The binder covers a broad surface on a Suppressor of fused-like domain-containing protein from Corynebacterium, spanning strands, neighbouring loops and the sides of helices. It is a 63-residue minibinder with three helices and a long loop after the first. Structures and binding changes alike come from computation, and none has been measured at the bench.

Target sequence: MDIHETAAWIDGLFDGEMSLHEAKREERYPTILATFETEEQISLCSTIGFNEVDTGLESGGLDVRCEFFTITEASQSDAMHVVDATVQTLVQANGTLHAQPDTIIPGIGLAVLPEHLTVCHGLFVAPEVWGPSVPQFIEEDRWTLMLELLLITEDEFNYAVTYGARDLLDELEKTGVNLLDWQR

Starting binder: MTKFEKLFKEMGFEDGAVPKRPKEEQLKLQREFLIEILKEAGIEDIEATMKQAEKLVNLNNPR

The two are predicted to dock like this:
Amino acid sequence: MDIHETAAWIDGLFDGEMSLHEAKREERYPTILATFETEEQISLCSTIGFNEVDTGLESGGLDVRCEFFTITEASQSDAMHVVDATVQTLVQANGTLHAQPDTIIPGIGLAVLPEHLTVCHGLFVAPEVWGPSVPQFIEEDRWTLMLELLLITEDEFNYAVTYGARDLLDELEKTGVNLLDWQR
Amino acid sequence: MTKFEKLFKEMGFEDGAVPKRPKEEQLKLQREFLIEILKEAGIEDIEATMKQAEKLVNLNNPR
């Protein structure tokens, strides 16, 4: 997808008015972000064009790529910083760290989130907001999938490293943890 | 079966998404990268950092 096709596709996935932002800095990957007007106290930020970054996956002759988003009760600025930090980490990984469910990305929040927030690591999951469906875009040689980026605390990270990401997610569901609460 | 595993299976890709690099090379490079970002995250003990990176490699490549 070119950037305009990607923006149109993602605009169609989320409710509310989309705003586009560029996180441009010298010697960093120029991240394009979308934010959406949502219900009160919810911030939502998605990548636009991350499908152009190779995270090292293929399937059936298709290059497997993604766009990803995060949802939070924290500020829009916090959501944007986390998404950008994750893009920078995955670009730096040069295809060695795969963007797929169950991938843990240590430390993506540590340099960019304020100290009162308790989340500091990332975990990719299959998005739940579309129920059984996964938003996707299939091209001649590229299959782009929508991922959700969860932010997790140090304790949750330690649990996942010990028992696995799926066991963490099961435990969080059983205990009714509000995953959108970045102060939990 | 996870949602993505089901999706890949329904598309006819029973093995799911697979690394483009050869397995041995992929695991080595991922470990090296994870060690570096764990150091940046404030883990200063080299032995602890290597153990953490190995656990993450296993979790991120569960086959």
């Amino acid at each position: 997808m070119d950037i305009h096709e990607t923006a149109a596709w993602i605009d169609g996935l989320f409710d509310g008015e989309m705003s586009l932002h560029e996180a441009k800095r010298e010697e960093r990957y120029p991240t394009i972000l979308a934010t959406f007007e949502t219900e009160e106290q919810i911030s939502l930020c998605s990548t636009i064009g991350f499908n152009e970054v190779d995270t090292g996956l293929e399937s059936g002759g298709l290059d497997v790529r993604c766009e990803f988003f995060t949802i939070t009760e924290a500020s829009q600025s916090d959501a944007m910083h986390v998404v950008d930090a994750t893009v920078q980490t995955l670009v730096q990984a040069n295809g060695t760290l795969h963007a797929q469910p169950d991938t843990i990305i240590p430390g993506i929040g540590l340099a960019v989130l304020p100290e009162h927030l308790t989340v500091c690591h990332g975990l990719f999951v299959a998005p739940e907001v579309w129920g059984p469906s996964v938003p996707q875009f299939i091209e001649e040689d590229r299959w782009t999938l929508m991922l959700e980026l969860l932010l997790i605390t140090e304790d949750e990270f330690n649990y996942a490293v010990t028992y696995g990401a799926r066991d963490l997610l099961d435990e969080l569901e059983k205990t009714g943890v509000n995953l959108l609460d970045w102060q939990r | 079966m996870t949602k993505f595993e089901k999706l890949f299976k329904e598309m006819g890709f029973e093995d799911g998404a697979v690394p483009k690099r050869p397995k041995e090379e992929q695991l080595k490079l991922q470990r090296e990268f994870l060690i570096e970002i764990l150091k940046e995250a404030g883990i200063e003990d080299i032995e602890a950092t290597m153990k953490q990176a190995e656990k993450l490699v296993n979790l991120n490549n569960p086959r």

Each step makes several replacements in the reference, the best design so far, which is initially the starting binder. Replacements always refer to binder residues.

Step 1 is E5→K + Q26→M. In helix 1, E5 forms a salt bridge with target R166; in helix 2, Q26 hydrogen-bonds to target H98 and the T96 backbone. The double mutation is predicted to compromise affinity. K5 finds no steady partner, and M26 only grazes those residues. Lysine cannot pair with arginine, and methionine lacks glutamine's amide, so either loss could be responsible.

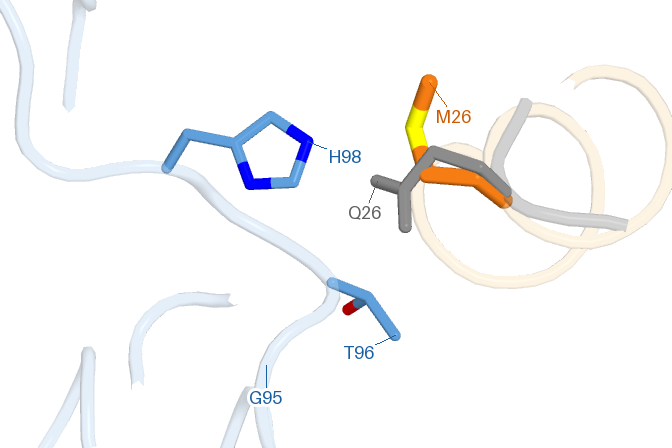
Q26→M beside target G95, T96 and H98, with the old side chain gray, the new one orange and target residues blue. In every panel, a dashed line is a polar contact in that particular model; the discussion ignores those that don't recur across predictions.

Step 2 is F13→D + L34→V + N60→F. Loop residue F13 lies against target S59, G60, L62 and W143, L34 touches target L97 and P106, and N60 in helix 3 hydrogen-bonds to the target I104 backbone. Relative to the reference, the set is likely detrimental to binding. D13 hydrogen-bonds to target S59 and G60 but leaves W143, V34 loses contact, and F60 scarcely reaches the surface. The shorter side chains probably sacrifice useful packing.

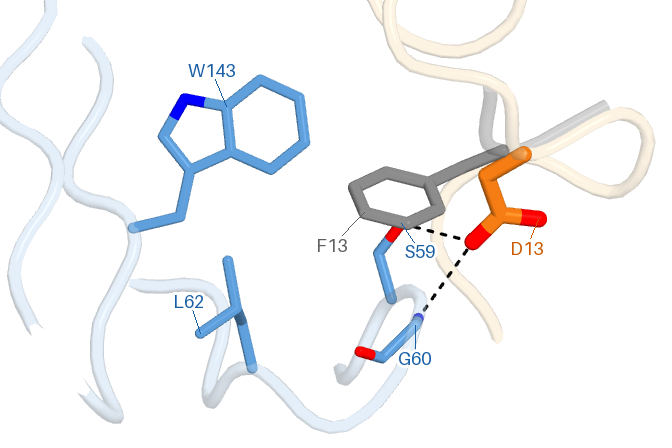
F13→D with target S59, G60, L62 and W143.

Step 3 is F4→M + P19→S + K20→I. F4 nestles among target P101, A126, V134, L145 and L147. In the loop, P19 rests on target H98, and K20 forms salt bridges with target D54 and D63. Given these replacements, the model expects greatly diminished binding. The binder shifts, leaving M4 on target Q100, S19 backbone-bonded to target E58 and I20 on target H98. Removing an aromatic anchor and a charged one together plausibly dislodges it.

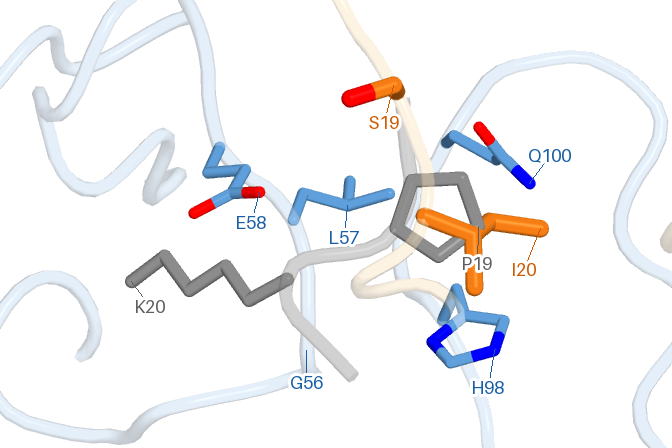
K20→I and P19→S, with the old binder laid onto the new pose, near target G56, L57, E58, H98 and Q100.

Step 4 is E5→D + L38→Q + N60→F. E5 pairs with target R166, L38 in helix 2 touches target P106, and N60 bonds to the target I104 backbone. The mutations are predicted to spare affinity, and the reference stands. D5 keeps the salt bridge, Q38 loses contact, and F60 now settles on target L97, T103 and I104. Either acid seems to serve at position 5, while the other changes may offset each other.

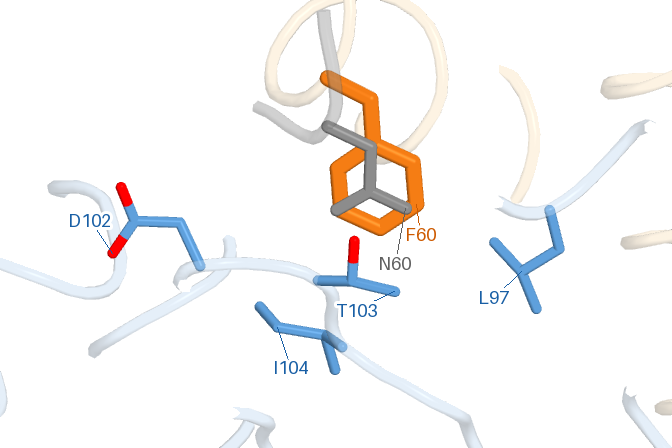
N60→F with target L97, D102, T103 and I104.

Step 5 is V18→P + L29→Y + A41→T. V18 pairs backbone to backbone with target E58; in helix 2, L29 rests on target T96 and A41 skims target G107 and L110. The combination is likely very detrimental to binding. The model cannot place the binder reliably, so new contacts are unknown. Proline has no backbone NH and could disrupt the strand pairing, although its effect is not isolated.

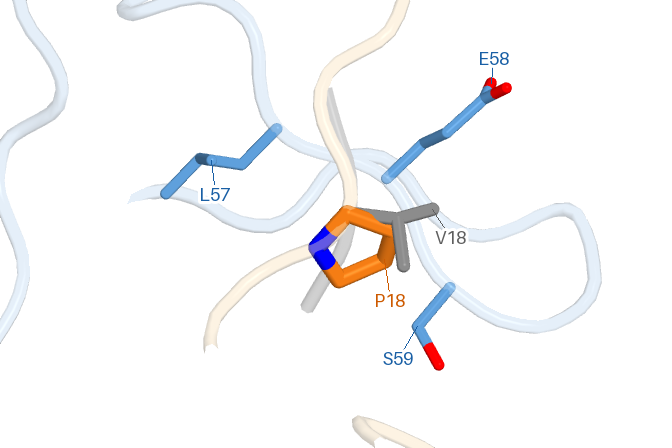
V18→P with target L57, E58 and S59.

Step 6 is F13→S + P19→S. F13 covers the patch around target G60 and W143, and P19 touches target H98. The model expects sharply diminished binding. Again no trustworthy placement emerges. Serine offers little packing surface and more backbone freedom than proline, so the loop may lose both grip and shape.

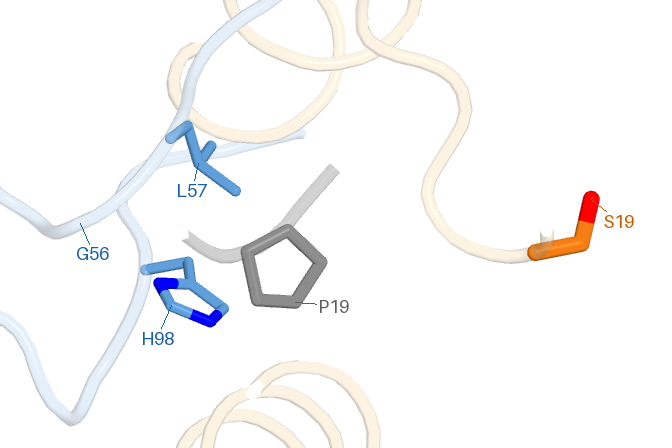
P19→S, with the variant laid onto the earlier design's pose, near target G56, L57 and H98.

Step 7 is F4→Y + T49→I + N60→M. F4 occupies the hydrophobic pocket around target V134 and L147, T49 in helix 3 has no steady target contact, and N60 bonds to the target I104 backbone. The mutations boost predicted affinity, and all three enter the reference. Y4 preserves the ring's packing and adds a hydrogen bond to the target M146 backbone. M60 trades asparagine's bond for packing on target L97 and T103, while I49 stays clear of the target. The hydroxyl and the methionine are both plausible contributors.

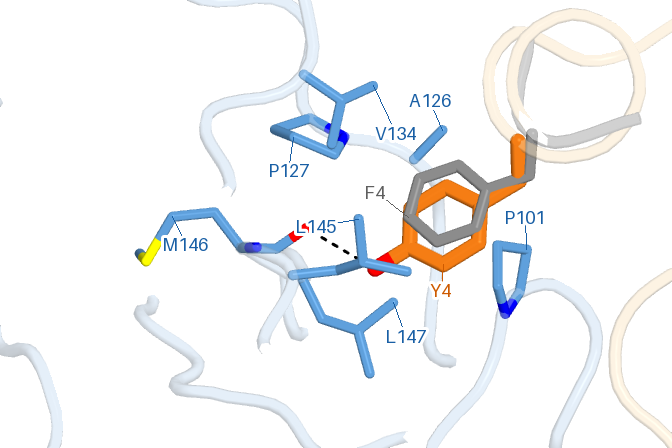
F4→Y with target P101, A126, P127, V134, L145, M146 and L147.

Step 8 is F13→R + I43→Y. F13 now touches target G60 and W143, while I43, in the loop after helix 2, has no steady partner. The pair is likely beneficial for binding, and both replacements are carried forward. R13 retains those contacts and hydrogen-bonds to the target G60 backbone. Y43 reaches target H121 and hydrogen-bonds to target E154. Arginine is apparently long enough to cover the tryptophan, unlike aspartate, and tyrosine extends the interface; their shares cannot be separated.

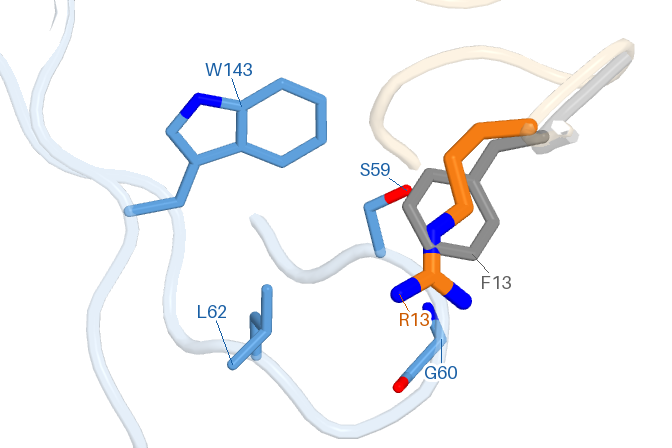
F13→R with target S59, G60, L62 and W143.

Step 9 is Y4→V + F8→M + K20→F. Y4 fills its pocket, F8 in helix 1 lies on target W143 and L145, and K20 pairs with target D54 and D63. Given these changes, the model expects much weaker binding. The binder moves, bringing V4 to target Y29 and M8 to target V53, with F20 unengaged. Losing the helix's rings along with the loop's charge probably leaves too little to hold the original position.

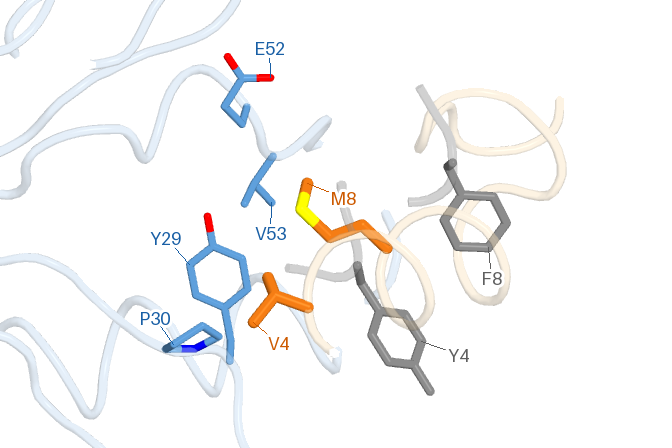
Y4→V and F8→M, with the old binder laid onto the new pose, near target Y29, P30, E52 and V53.

Step 10 is F8→Y + K55→R. F8 contacts target W143 and L145, and K55 in helix 3 leans on target V161. The mutations leave predicted affinity about the same and are not kept. Both new side chains retain their predecessors' partners. Unlike at position 4, the added hydroxyl finds no hydrogen bond to the target, which may explain why it brings no evident benefit.

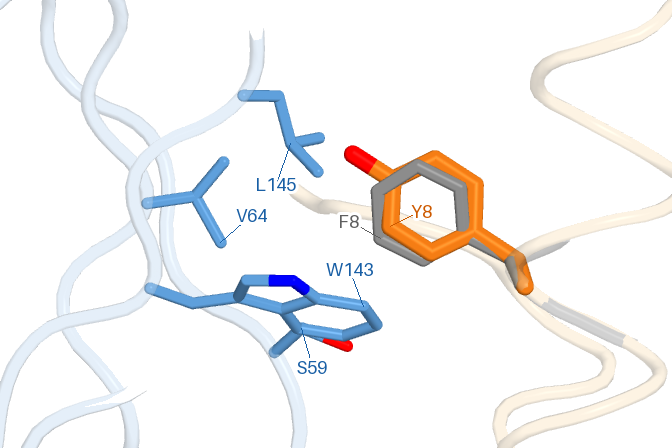
F8→Y with target S59, V64, W143 and L145.

Step 11 is L7→W + R13→F + R21→H. L7 in helix 1 touches target Q136 and W143. In the loop, R13 bonds to the target G60 backbone, and R21 to that of target N94 and G95. The set is likely highly detrimental to binding. W7 exchanges target W143 for L145, F13 packs without a hydrogen bond, and H21 loses contact. Since earlier references accommodate F13, the bulky tryptophan and the shortened reach at position 21 are likelier causes of so large a decline.

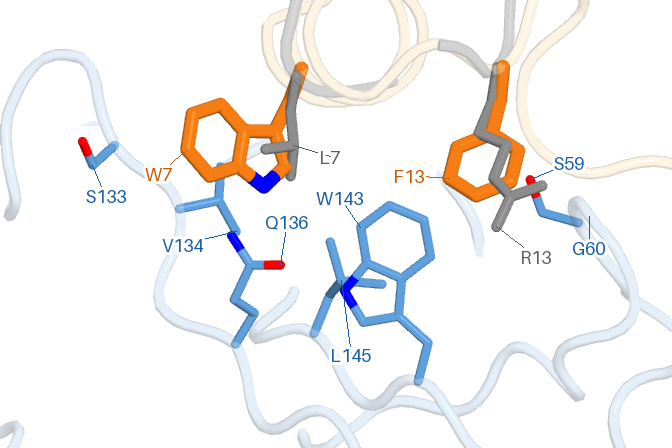
L7→W and R13→F with target S59, G60, S133, V134, Q136, W143 and L145.

Step 12 is Y4→L + P19→N + M60→R. Y4 sits in its pocket, P19 on target H98, and M60 on target L97, T103 and I104. The model expects binding to be greatly diminished. L4 retains only target P101 and R60 only target T103, although N19 hydrogen-bonds to target H98. Leucine seems unable to fill the ring's space, and arginine may suit a largely nonpolar patch poorly.

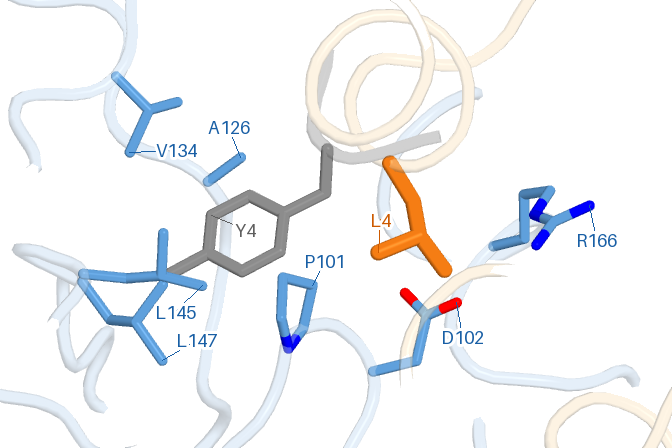
Y4→L with target P101, D102, A126, V134, L145, L147 and R166.

Step 13 is T2→V + K20→L + L29→T. Near the binder's N-terminus, T2 brushes target R166; K20 pairs with target D54 and D63, and L29 touches target T96. The mutations severely compromise predicted affinity. V2 makes no steady contact, and T29 keeps its partner. L20 preserves a backbone bond to target G56 but cannot form salt bridges, again suggesting that the charge matters. Binder Y4 also loses part of its pocket, which complicates the attribution.

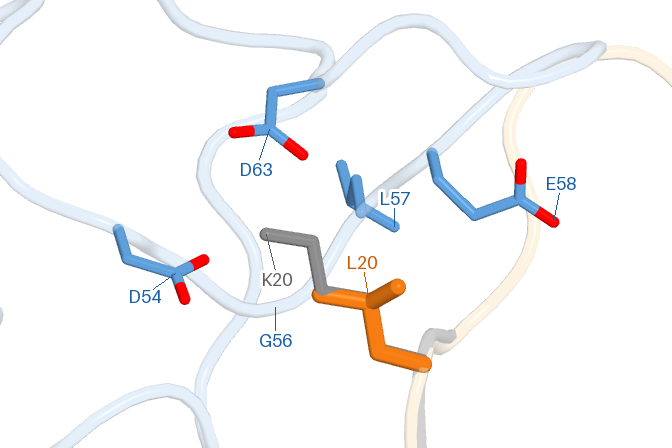
K20→L with target D54, G56, L57, E58 and D63.

Step 14 is M11→R + Q30→D + F33→I. M11 in helix 1 rests on target W143. In helix 2, Q30 bonds to the target T96 backbone, and F33 spans target T89, Q92, A93 and L97. These changes are likely very harmful to binding. R11 keeps its partner and adds target Q136 and I138, but D30 loses the hydrogen bond and I33 reaches only target A93 and T96. Binder Q26 also lets go, suggesting that helix 2 has loosened.

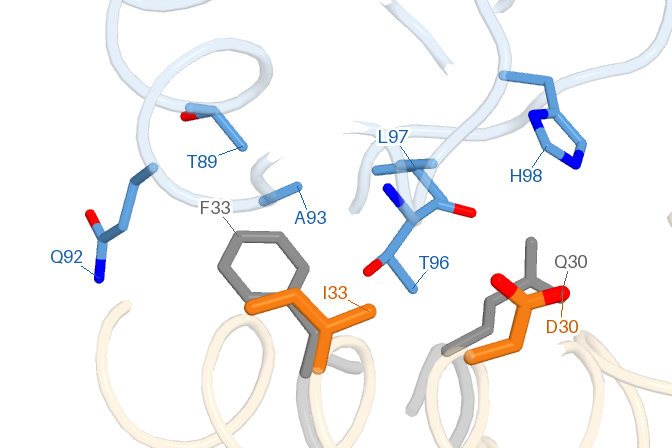
F33→I and Q30→D with target T89, Q92, A93, T96, L97 and H98.

Step 15 is K28→R + K55→R. K28 in helix 2 has no steady target contact, and K55 touches target V161. The model expects essentially unaltered binding, so the reference remains. R28 stays unengaged and R55 keeps the same contact, consistent with a swap that conserves both charge and a long aliphatic stem.

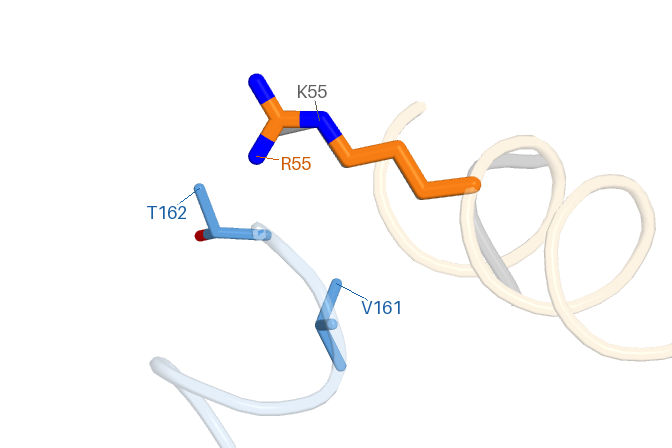
K55→R with target V161 and T162.

Step 16 is L7→W + V18→I + L38→F. L7 lies against target Q136 and W143, V18 packs and backbone-pairs with target E58, and L38 touches target P106. The mutations lower predicted affinity. I18 keeps only the backbone bond, and F38 adds target F157. W7 enters the pocket that Y4 occupies in the reference, while binder K3 loses its bonds to the target P127 and G131 backbone. Tryptophan therefore appears to displace helix 1.

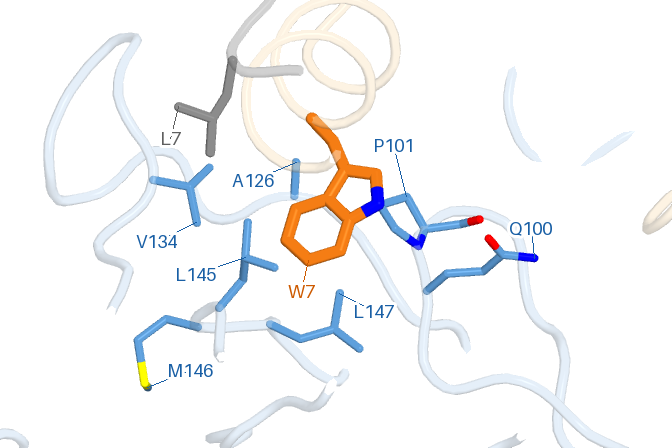
L7→W, with the old binder laid onto the new pose, near target Q100, P101, A126, V134, L145, M146 and L147.

Step 17 is E5→Q + V18→L + Q30→E. E5 pairs with target R166, V18 lies along target E58, and Q30 bonds to the target T96 backbone. The set is likely detrimental to binding. Q5 loses the salt bridge, L18 keeps only its backbone bond, and E30 hardly touches the target. Like aspartate, charged glutamate cannot donate a hydrogen bond to a backbone carbonyl, which may explain that lost contact. Binder Y4 also slips partly from its pocket.

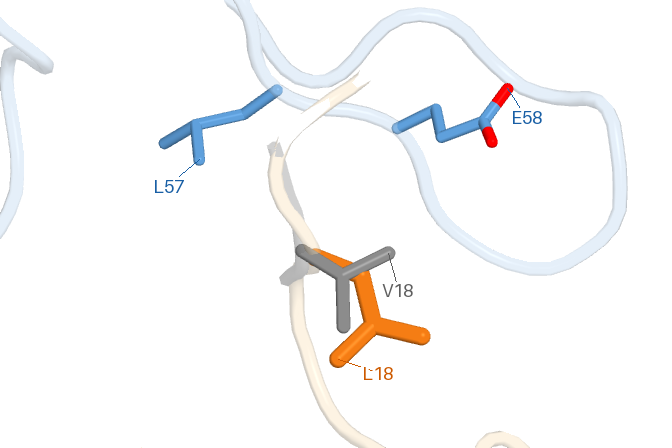
V18→L with target L57 and E58.

The best design comes from step 8 and carries F4→Y + F13→R + I43→Y + T49→I + N60→M. It has a confidently modelled interface and far better predicted binding than the starting binder.

Final binder: MTKYEKLFKEMGREDGAVPKRPKEEQLKLQREFLIEILKEAGYEDIEAIMKQAEKLVNLMNPR

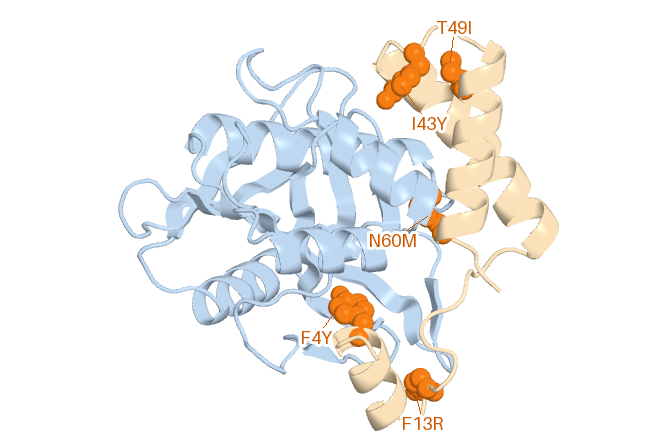
The whole final complex, with the target pale blue, the binder pale orange and side chains that differ from the start as orange spheres.

Because replacements come in groups, the preferences at single positions remain inferences. In binder helix 1, the predictions favor an aromatic ring at position 4, particularly a tyrosine that reaches the target M146 backbone. They also favor an acid at 5 opposite target R166, leucine over tryptophan at 7, and a ring at 8 against target W143. In the loop, they favor a side chain at 13 long enough to cover that tryptophan, valine at 18 paired with the target strand, proline at 19, lysine at 20 for target D54 and D63, and arginine at 21.

Further along the binder, the predictions favor glutamines at 26 and 30 against target T96, phenylalanine at 33, tyrosine at 43 reaching target H121 and E154, and methionine at 60 on target L97, T103 and I104. Lysine and arginine appear interchangeable at 28 and 55. The changes to avoid, on this computed evidence, are aliphatic residues at 4 or 20, short side chains at 13, acids at 30, and moving proline into position 18 or out of position 19.